# A nanobody against a Micromonosporaceae zinc-finger protein

The target was a transcription factor zinc-finger domain-containing protein from Micromonosporaceae, or possibly one domain of it: MNDSEKFACTSCGQDWQTWYRVRGGGRLFLLCPECDAVWLPGDDRTGPPKHHLGALFGPQPKFFNAWALIEECPAPPAD

The starting nanobody was: QVKLQQSGGGLVQPGGSLRLSCAASESFRENSIIGWYRQAPGNQRELVATIPFASHKGYADSVKGRFTISRDNAKNTVYLQMNNLEPGDTAVYYCNLYVVVDLFSYVEYWGQGTQVTVSS

In silico complex, binder last:
């Protein structure tokens, strides 16, 4: 089977889980750009998210801009 | 360990201006956000301005249009230009460096604090 796997956001249903990483860091995670839901390595992508970007780095006001600390990445290799 | 050395501050009349400085002991990183916080007596510390490494500056509504955060990367220094100061701006101001180390880890560094007093 040769389908690209896209996983919809199971929290808001309005966007896809897209690959990101912390700037300067190495580990990848999935994030919904619409609602900021986060799935970490090992999380069940078909289940509810266990994390949220706004709380991932401590509780912060919106203008703190936690989005500045992360960058979008290409999907990792299948293996 | 990053050290943050603050300077500036003082007593000013309403409508006046002050510029705060915060010098870091090392270069700012792309995985960091620099902020200015303030704390008036009897209140919680509040974030008033932020400057990420390469993204938009942010401001609390109470200071928009009057305060400007800026950075000089060659000097490892961040500034807060405060114009048209009001008595409600009276507080101790702290610079903060927020560094993300890994997915679950962040570190905060704080300057020593600088008193700003706006009084007639």
């Amino acid at each position: 089977m040769n389908d690209s796997e896209k996983f919809a956001c199971t929290s808001c249903g309005q966007d896809w889980q897209t690959w990101y990483r912390v700037r300067g860091g190495g580990r990848l995670f999935l994030l919904c750009p619409e609602c900021d839901a986060v799935w970490l390595p090992g999380d069940d992508r078909t289940g509810p998210p266990k994390h949220h970007l706004g709380a991932l780095f401590g509780p912060q006001p919106k203008f703190f801009n936690a989005w500045a600390l992360i960058e979008e990445c290409p999907a990792p290799p299948a293996d | 360990q990053v050290k943050l050395q603050q300077s500036g501050g003082g007593l000013v009349q309403p409508g006046g201006s002050l510029r705060l400085s915060c010098a870091a002991s090392e270069s700012f990183r792309e995985n960091s956000i620099i902020g200015w916080y303030r704390q008036a007596p009897g209140n919680q510390r509040e974030l008033v301005a932020t400057i990420p490494f390469a993204s938009h500056k942010g401001y609390a509504d109470s200071v928009k249009g009057r305060f400007t955060i800026s950075r000089d990367n060659a000097k490892n220094t961040v500034y807060l230009q405060m114009n048209n100061l009001e008595p409600g701006d009276t507080a101790v101001y702290y610079c903060n460096l927020y560094v993300v180390v890994d997915l679950f880890s962040y570190v905060e560094y704080w300057g020593q604090g600088t008193q700003v007093t706006v009084s007639s």

The target's site included helical Phe63, Phe64, Ala68 and Leu69, strand residues Val22, Phe29 and His51, and loops carrying Arg23, Arg27, Leu40, Leu56 and Phe57. Numbering runs sequentially along each chain and follows no antibody scheme.

Each trial edited the incumbent, the best design so far, within its binding loops, CDR1 to CDR3. All structures were predicted by computer, and all outcomes were calculated from their interfaces rather than measured.

## Around the target's Arg23 loop and helical residues

Trial 1, Glu30Ser, shortened a CDR1 residue that lay against target Arg23 and hydrogen-bonded to the Gly24 backbone. Predicted affinity hardly moved, and the incumbent stayed. Serine only grazed target Arg23 and Ala68, suggesting that the glutamate's contacts were worth little.

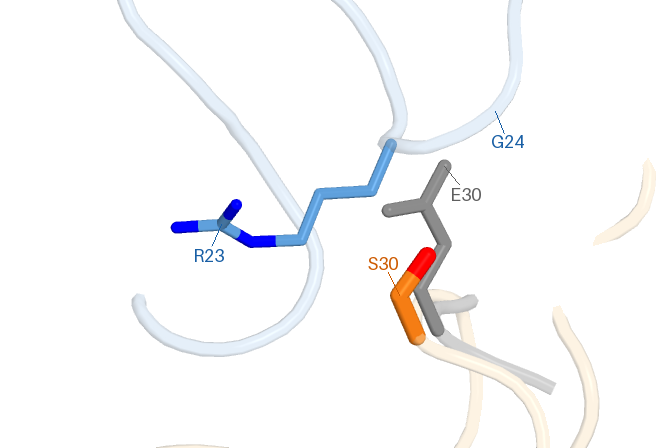
Glu30Ser beside target Arg23 and Gly24, with the old side chain gray, the new one orange and target residues blue. Only one of the repeated predictions is pictured each time, with dashes for its possible hydrogen bonds; the description keeps to bonds found in a majority of the models.

Trial 2, Tyr98Phe, removed a hydroxyl in CDR3. The tyrosine had touched target Phe57, Phe64 and Leu69 and hydrogen-bonded to the Phe57 backbone. The modelled interface improved, and the edit was kept. Phenylalanine preserved the packing without the bond. Burying a hydroxyl costs its interactions with water, and this bond may not have repaid that cost.

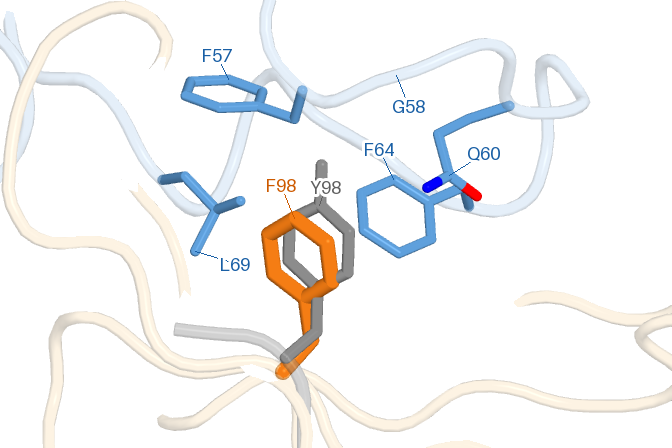
Tyr98Phe among target Phe57, Phe64 and Leu69.

Trial 3, Tyr59Ser, replaced a CDR2 ring that only brushed target Phe63. The variant was predicted to bind more weakly. Serine made no stable contact, and despite gains elsewhere, hydrogen bonds vanished from binder Thr50 to the target's Phe63 backbone and from binder Ser55 to target Asn65. The ring may have supported CDR2 indirectly.

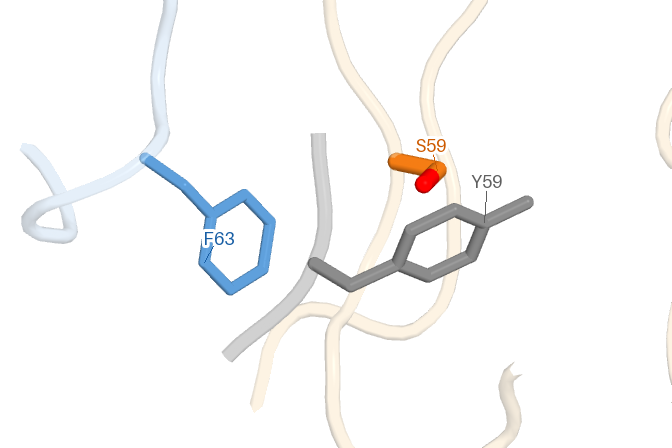
Tyr59Ser near target Phe63.

Trial 4 made Val100Trp/Tyr106Ser in CDR3. The valine had nestled among target Val22, Phe57 and Leu69, and the tyrosine against Phe57 and Gly58. Predicted affinity was far lower. No reliable pose emerged, so crowding by tryptophan was only a guess, and neither edit could be blamed alone.

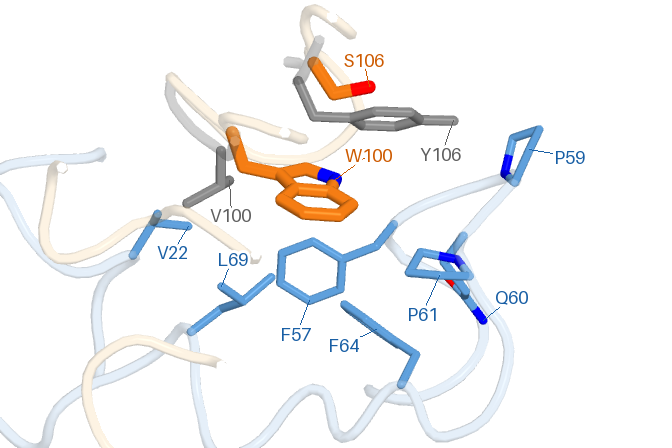
Val100Trp/Tyr106Ser with target Val22, Phe57, Phe64 and Leu69.

In trial 5, Pro52Ser changed a CDR2 residue resting on target Ala68. It was expected to make little difference and was not adopted. Serine scarcely reached that alanine, and binder Ser55 lost its bond to target Asn65, so neither contact seemed essential.

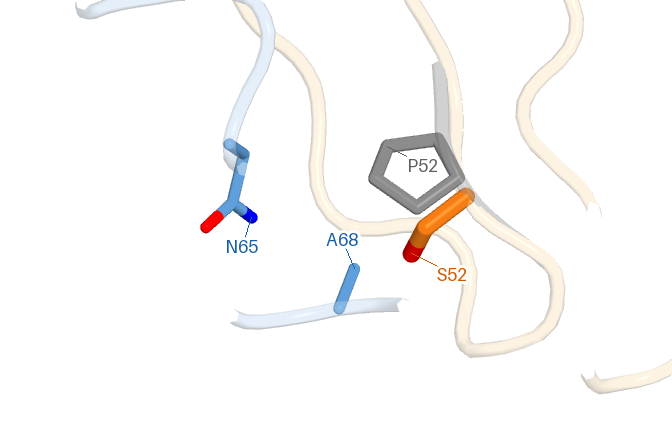
Pro52Ser beside target Asn65 and Ala68.

## Across the hydrophobic surface and its rim

Trial 6, Phe104Trp, enlarged a CDR3 ring that met target Leu40, His51 and Leu56. The prediction was essentially level, leaving the incumbent in place. Tryptophan packed only against Leu40, so its extra surface apparently went unused.

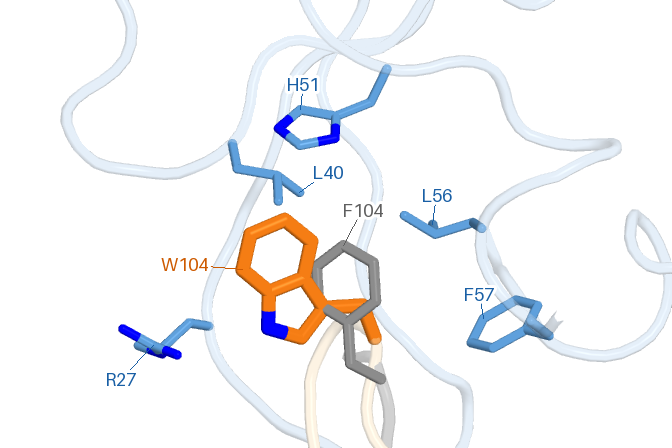
Phe104Trp with target Leu40, His51 and Leu56.

Trial 7, Ile33Arg, altered the CDR1 residue lying on target Phe64 and Leu69. The modelled interface deteriorated sharply. Arginine kept Phe64 and hydrogen-bonded to target Gln60, but left Leu69. Binder Phe98 lost target Phe64, and binder Thr50 and Ser55 lost their hydrogen bonds. A long, charged side chain probably disrupted this nonpolar cluster.

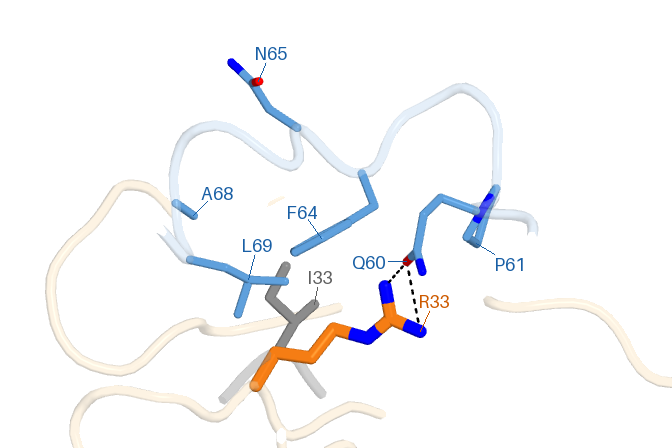
Ile33Arg with target Gln60, Phe64 and Leu69.

Trial 8, Val100Met, lengthened the side chain facing target Val22, Phe57 and Leu69. This edit was expected to hurt. Methionine retained those partners and added target Ile70, while binder Leu103 came away from target Arg27. Space was probably limited, so that extra bulk displaced neighboring parts of CDR3.

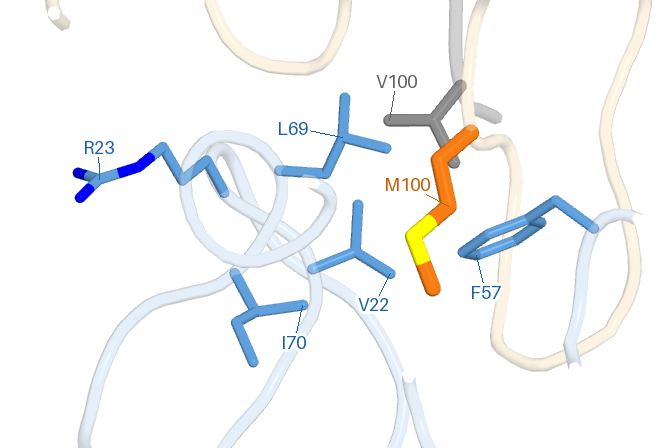
Val100Met among target Val22, Phe57, Leu69 and Ile70.

Trial 9, Tyr106Asn, removed the ring covering target Phe57 and Gly58. Predicted binding was about the same, and the incumbent remained. Asparagine found no lasting partner, which suggested that this packing was dispensable and cast more suspicion on Val100Trp in trial 4.

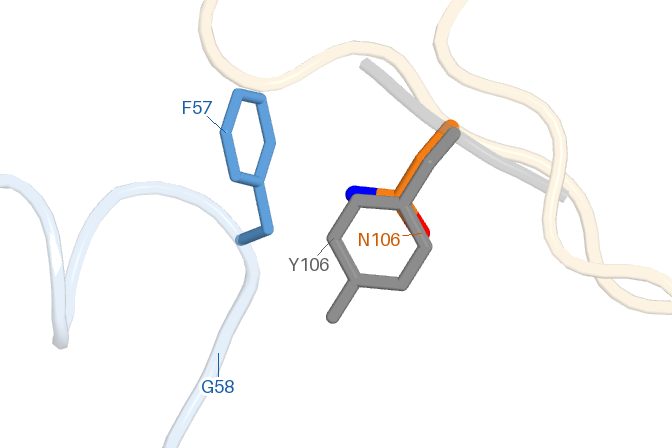
Tyr106Asn beside target Phe57 and Gly58.

In trial 10, Asn31Trp replaced a CDR1 residue that leaned on target Arg23. The design was predicted to bind much more weakly. It could not be placed confidently on the target, leaving no contacts to explain the result.

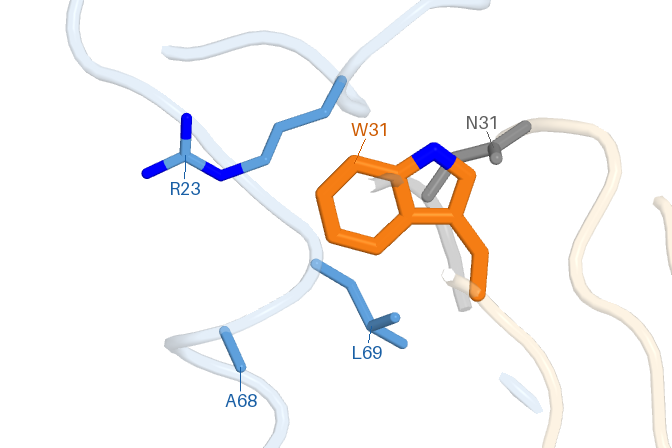
Asn31Trp with target Arg23, Ala68 and Leu69.

## CDR3 against the target's strands and nearby loops

Trial 11, Leu103Val, trimmed a side chain touching target Arg27, Phe29 and Leu40. Predicted affinity was higher, and this design became the incumbent. Valine held on to Phe29 and Leu40, while binder Asp102 gained contact with target Gly26. The shorter residue may have let the loop settle more comfortably.

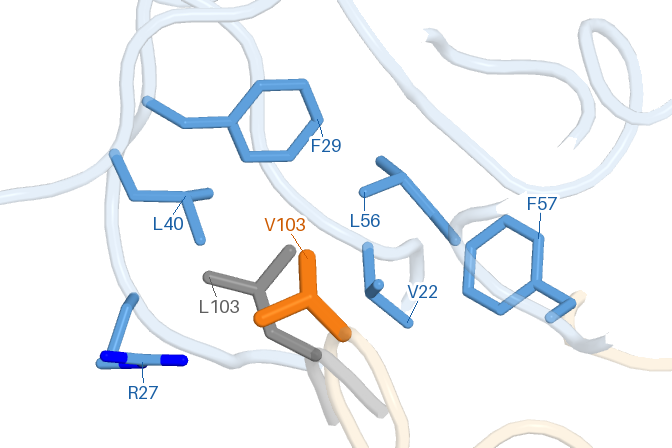
Leu103Val with target Arg27, Phe29 and Leu40.

Trial 12 introduced Val100Ala/Phe104Leu. The valine had contacted target Val22, Phe57 and Leu69. The phenylalanine had met target Leu40, His51 and Leu56, with a backbone-to-backbone hydrogen bond to Leu56. The pair was expected to help and was carried forward. Alanine kept the valine's partners, leucine lay against Leu40 and Leu56, and binder Thr50 gained packing against target Phe63. Smaller side chains perhaps allowed a closer fit, though neither edit was tested alone.

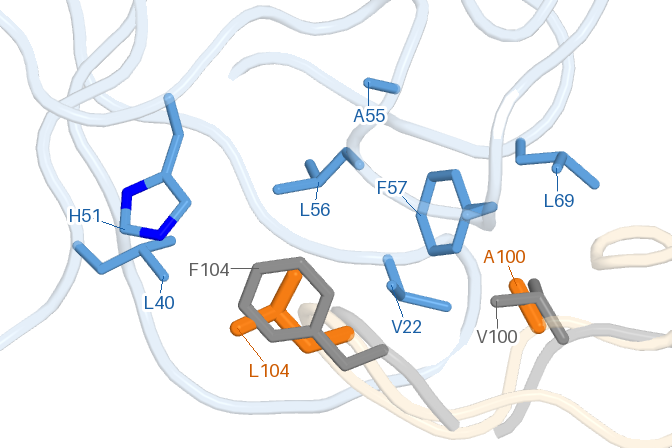
Val100Ala/Phe104Leu with target Val22, Leu40, Leu56, Phe57 and Leu69.

## The edges near target Leu69, Phe63 and Arg27

Trial 13, Ser32Val, changed a CDR1 residue in glancing contact with target Leu69. The modelled interface was no better or worse, so serine stayed. Valine also only skimmed Leu69, probably too lightly for added hydrophobicity to matter.

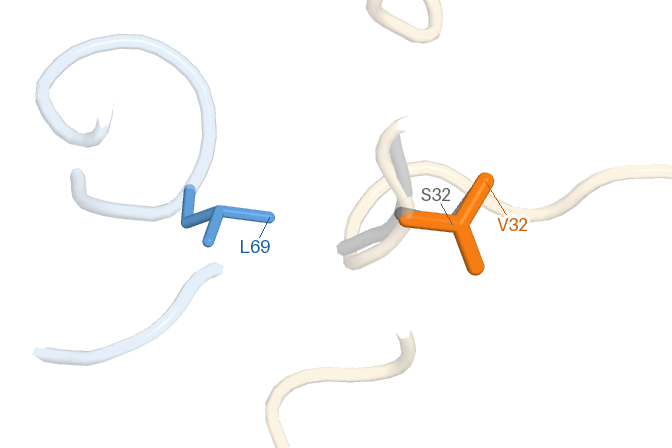
Ser32Val near target Leu69.

Trial 14 made Tyr59Lys/Asp102Phe. The tyrosine had grazed target Phe63, while the CDR3 aspartate engaged target Arg27 through packing, a salt bridge and a hydrogen bond to its backbone. Predicted affinity fell steeply. Lysine had no steady partner, phenylalanine merely brushed target Val22 and Phe57, and binder Thr50 lost its hold on target Phe63 and Phe64. Either edit, or both, could have been responsible.

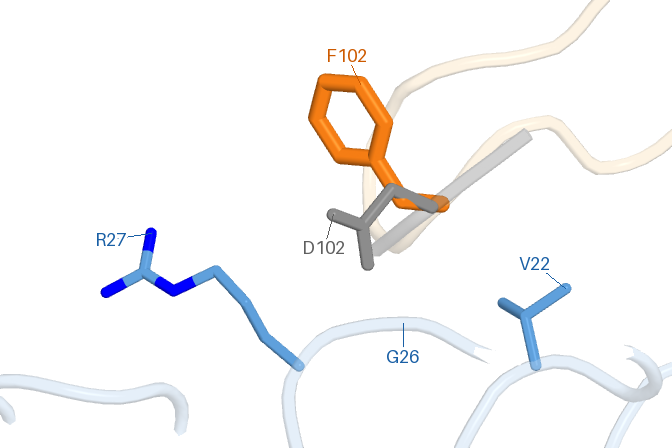
Asp102Phe with target Val22, Gly26 and Arg27.

Trial 15, Tyr59Asn, again replaced the ring at the fringe of target Phe63. The modelled interface deteriorated. Asparagine remained marginal, and although binder Asp61 reached target Phe63, binder Thr50 lost both its hydrogen bond and its packing. As with serine, a small polar residue seemed to support CDR2 poorly.

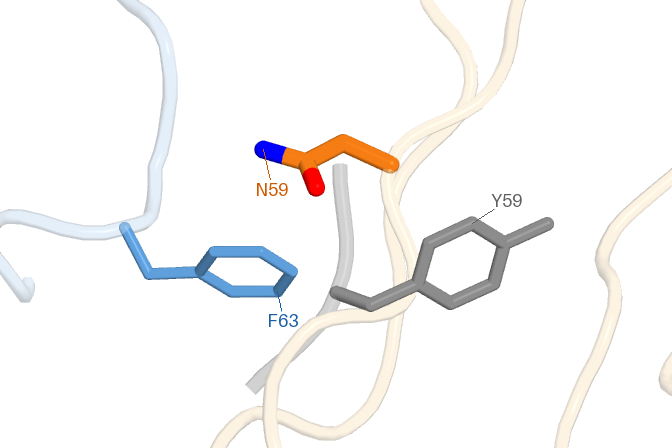
Tyr59Asn near target Phe63, with the old binder laid onto the new pose.

Trial 16, Tyr59Ile/Tyr106Trp, changed that same tyrosine and the one lying over target Phe57 and Gly58. Predicted affinity held steady, and the pair was not kept. Both new residues made much the same contacts as before. Binder Thr50 lost packing against target Phe63 but kept its hydrogen bond, hinting that hydrophobic isoleucine could supply the tyrosine's support, although the edits might have offset each other.

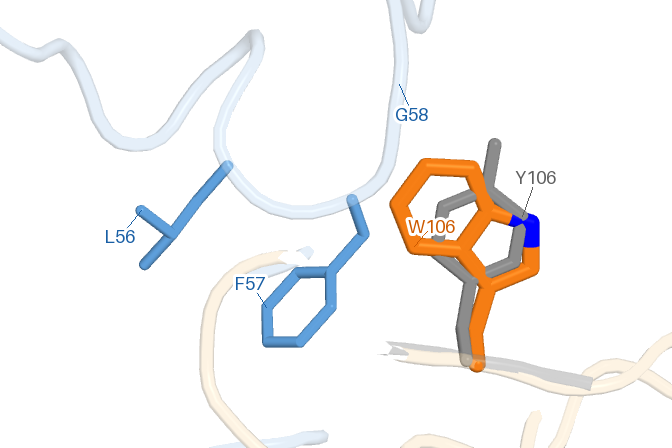
Tyr106Trp with target Leu56, Phe57 and Gly58.

## Beside target Arg23 and Leu56

Trial 17 made Asn31Asp/Leu104Gly, where asparagine had touched target Arg23 and leucine had met target Leu40 and Leu56. The pair was expected neither to help nor to hurt, and the incumbent stood. Aspartate stayed against Arg23, while glycine barely reached target Leu56 and Phe57. Binder Val103 picked up target Arg27 and Leu56, possibly compensating for the missing side chain.

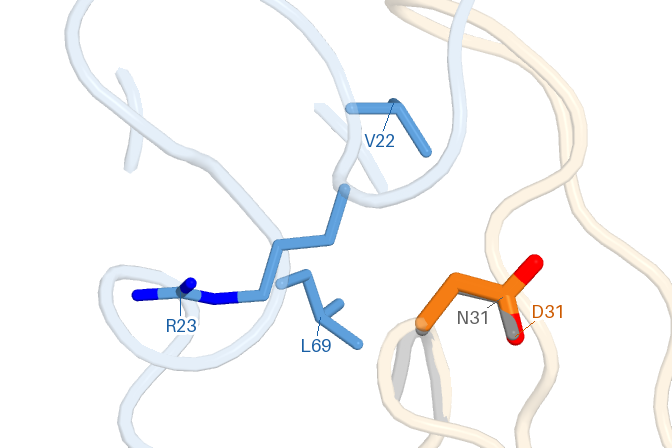
Asn31Asp with target Val22, Arg23 and Leu69.

Trial 18, Asn31Arg, replaced the same neighbor of target Arg23. Predicted binding was little changed, and asparagine was retained. Arginine lay against target Val22 and hydrogen-bonded to the Arg23 and Gly25 backbones. However, binder Glu30 lost its bond to target Gly24, and binder Asp102 lost its salt bridge, so gains and losses may have cancelled.

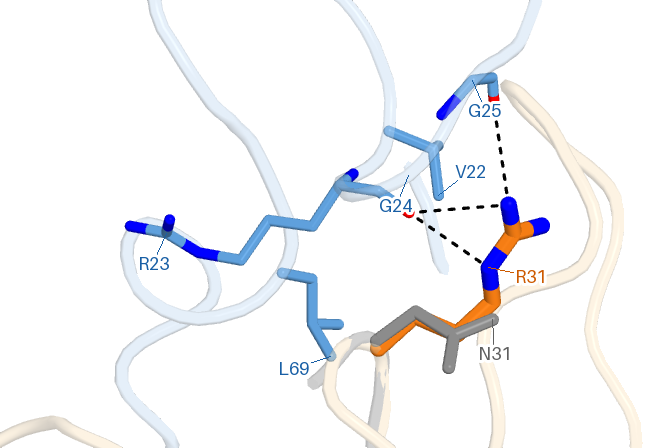
Asn31Arg with target Val22, Arg23, Gly24 and Gly25.

## The whole interface

The best design came from trial 12 and carried Tyr98Phe/Val100Ala/Leu103Val/Phe104Leu. Its complex was confidently modelled, and it was predicted to bind far more tightly than the starting nanobody.

Its sequence was: QVKLQQSGGGLVQPGGSLRLSCAASESFRENSIIGWYRQAPGNQRELVATIPFASHKGYADSVKGRFTISRDNAKNTVYLQMNNLEPGDTAVYYCNLFVAVDVLSYVEYWGQGTQVTVSS

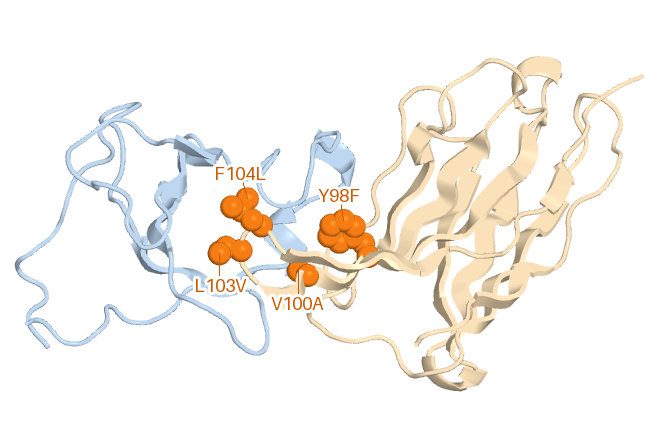
The final complex, with the target pale blue, the binder pale orange and side chains that differ from the start as orange spheres.

The predictions favored a hydrophobic CDR3 without excess bulk. That meant phenylalanine at binder position 98 against target Phe57, Phe64 and Leu69, valine at 103 against target Phe29 and Leu40, and, as a pair, alanine at 100 and leucine at 104. Binder Ile33, Thr50 and the unedited framework residues Leu47 and Ala60 covered the target's helical patch. Every variant seen to lose the bond from binder Thr50 to the target's Phe63 backbone had lower predicted affinity.

Binder positions 30, 32, 52 and 106 tolerated the changes tried singly there, and 31 accepted flexible arginine. The predictions disfavored tryptophan at 31, arginine at 33, small polar residues at 59 and added bulk at 100. Against this target, they generally rewarded a compact nonpolar fit more than larger side chains or additional hydrogen bonds.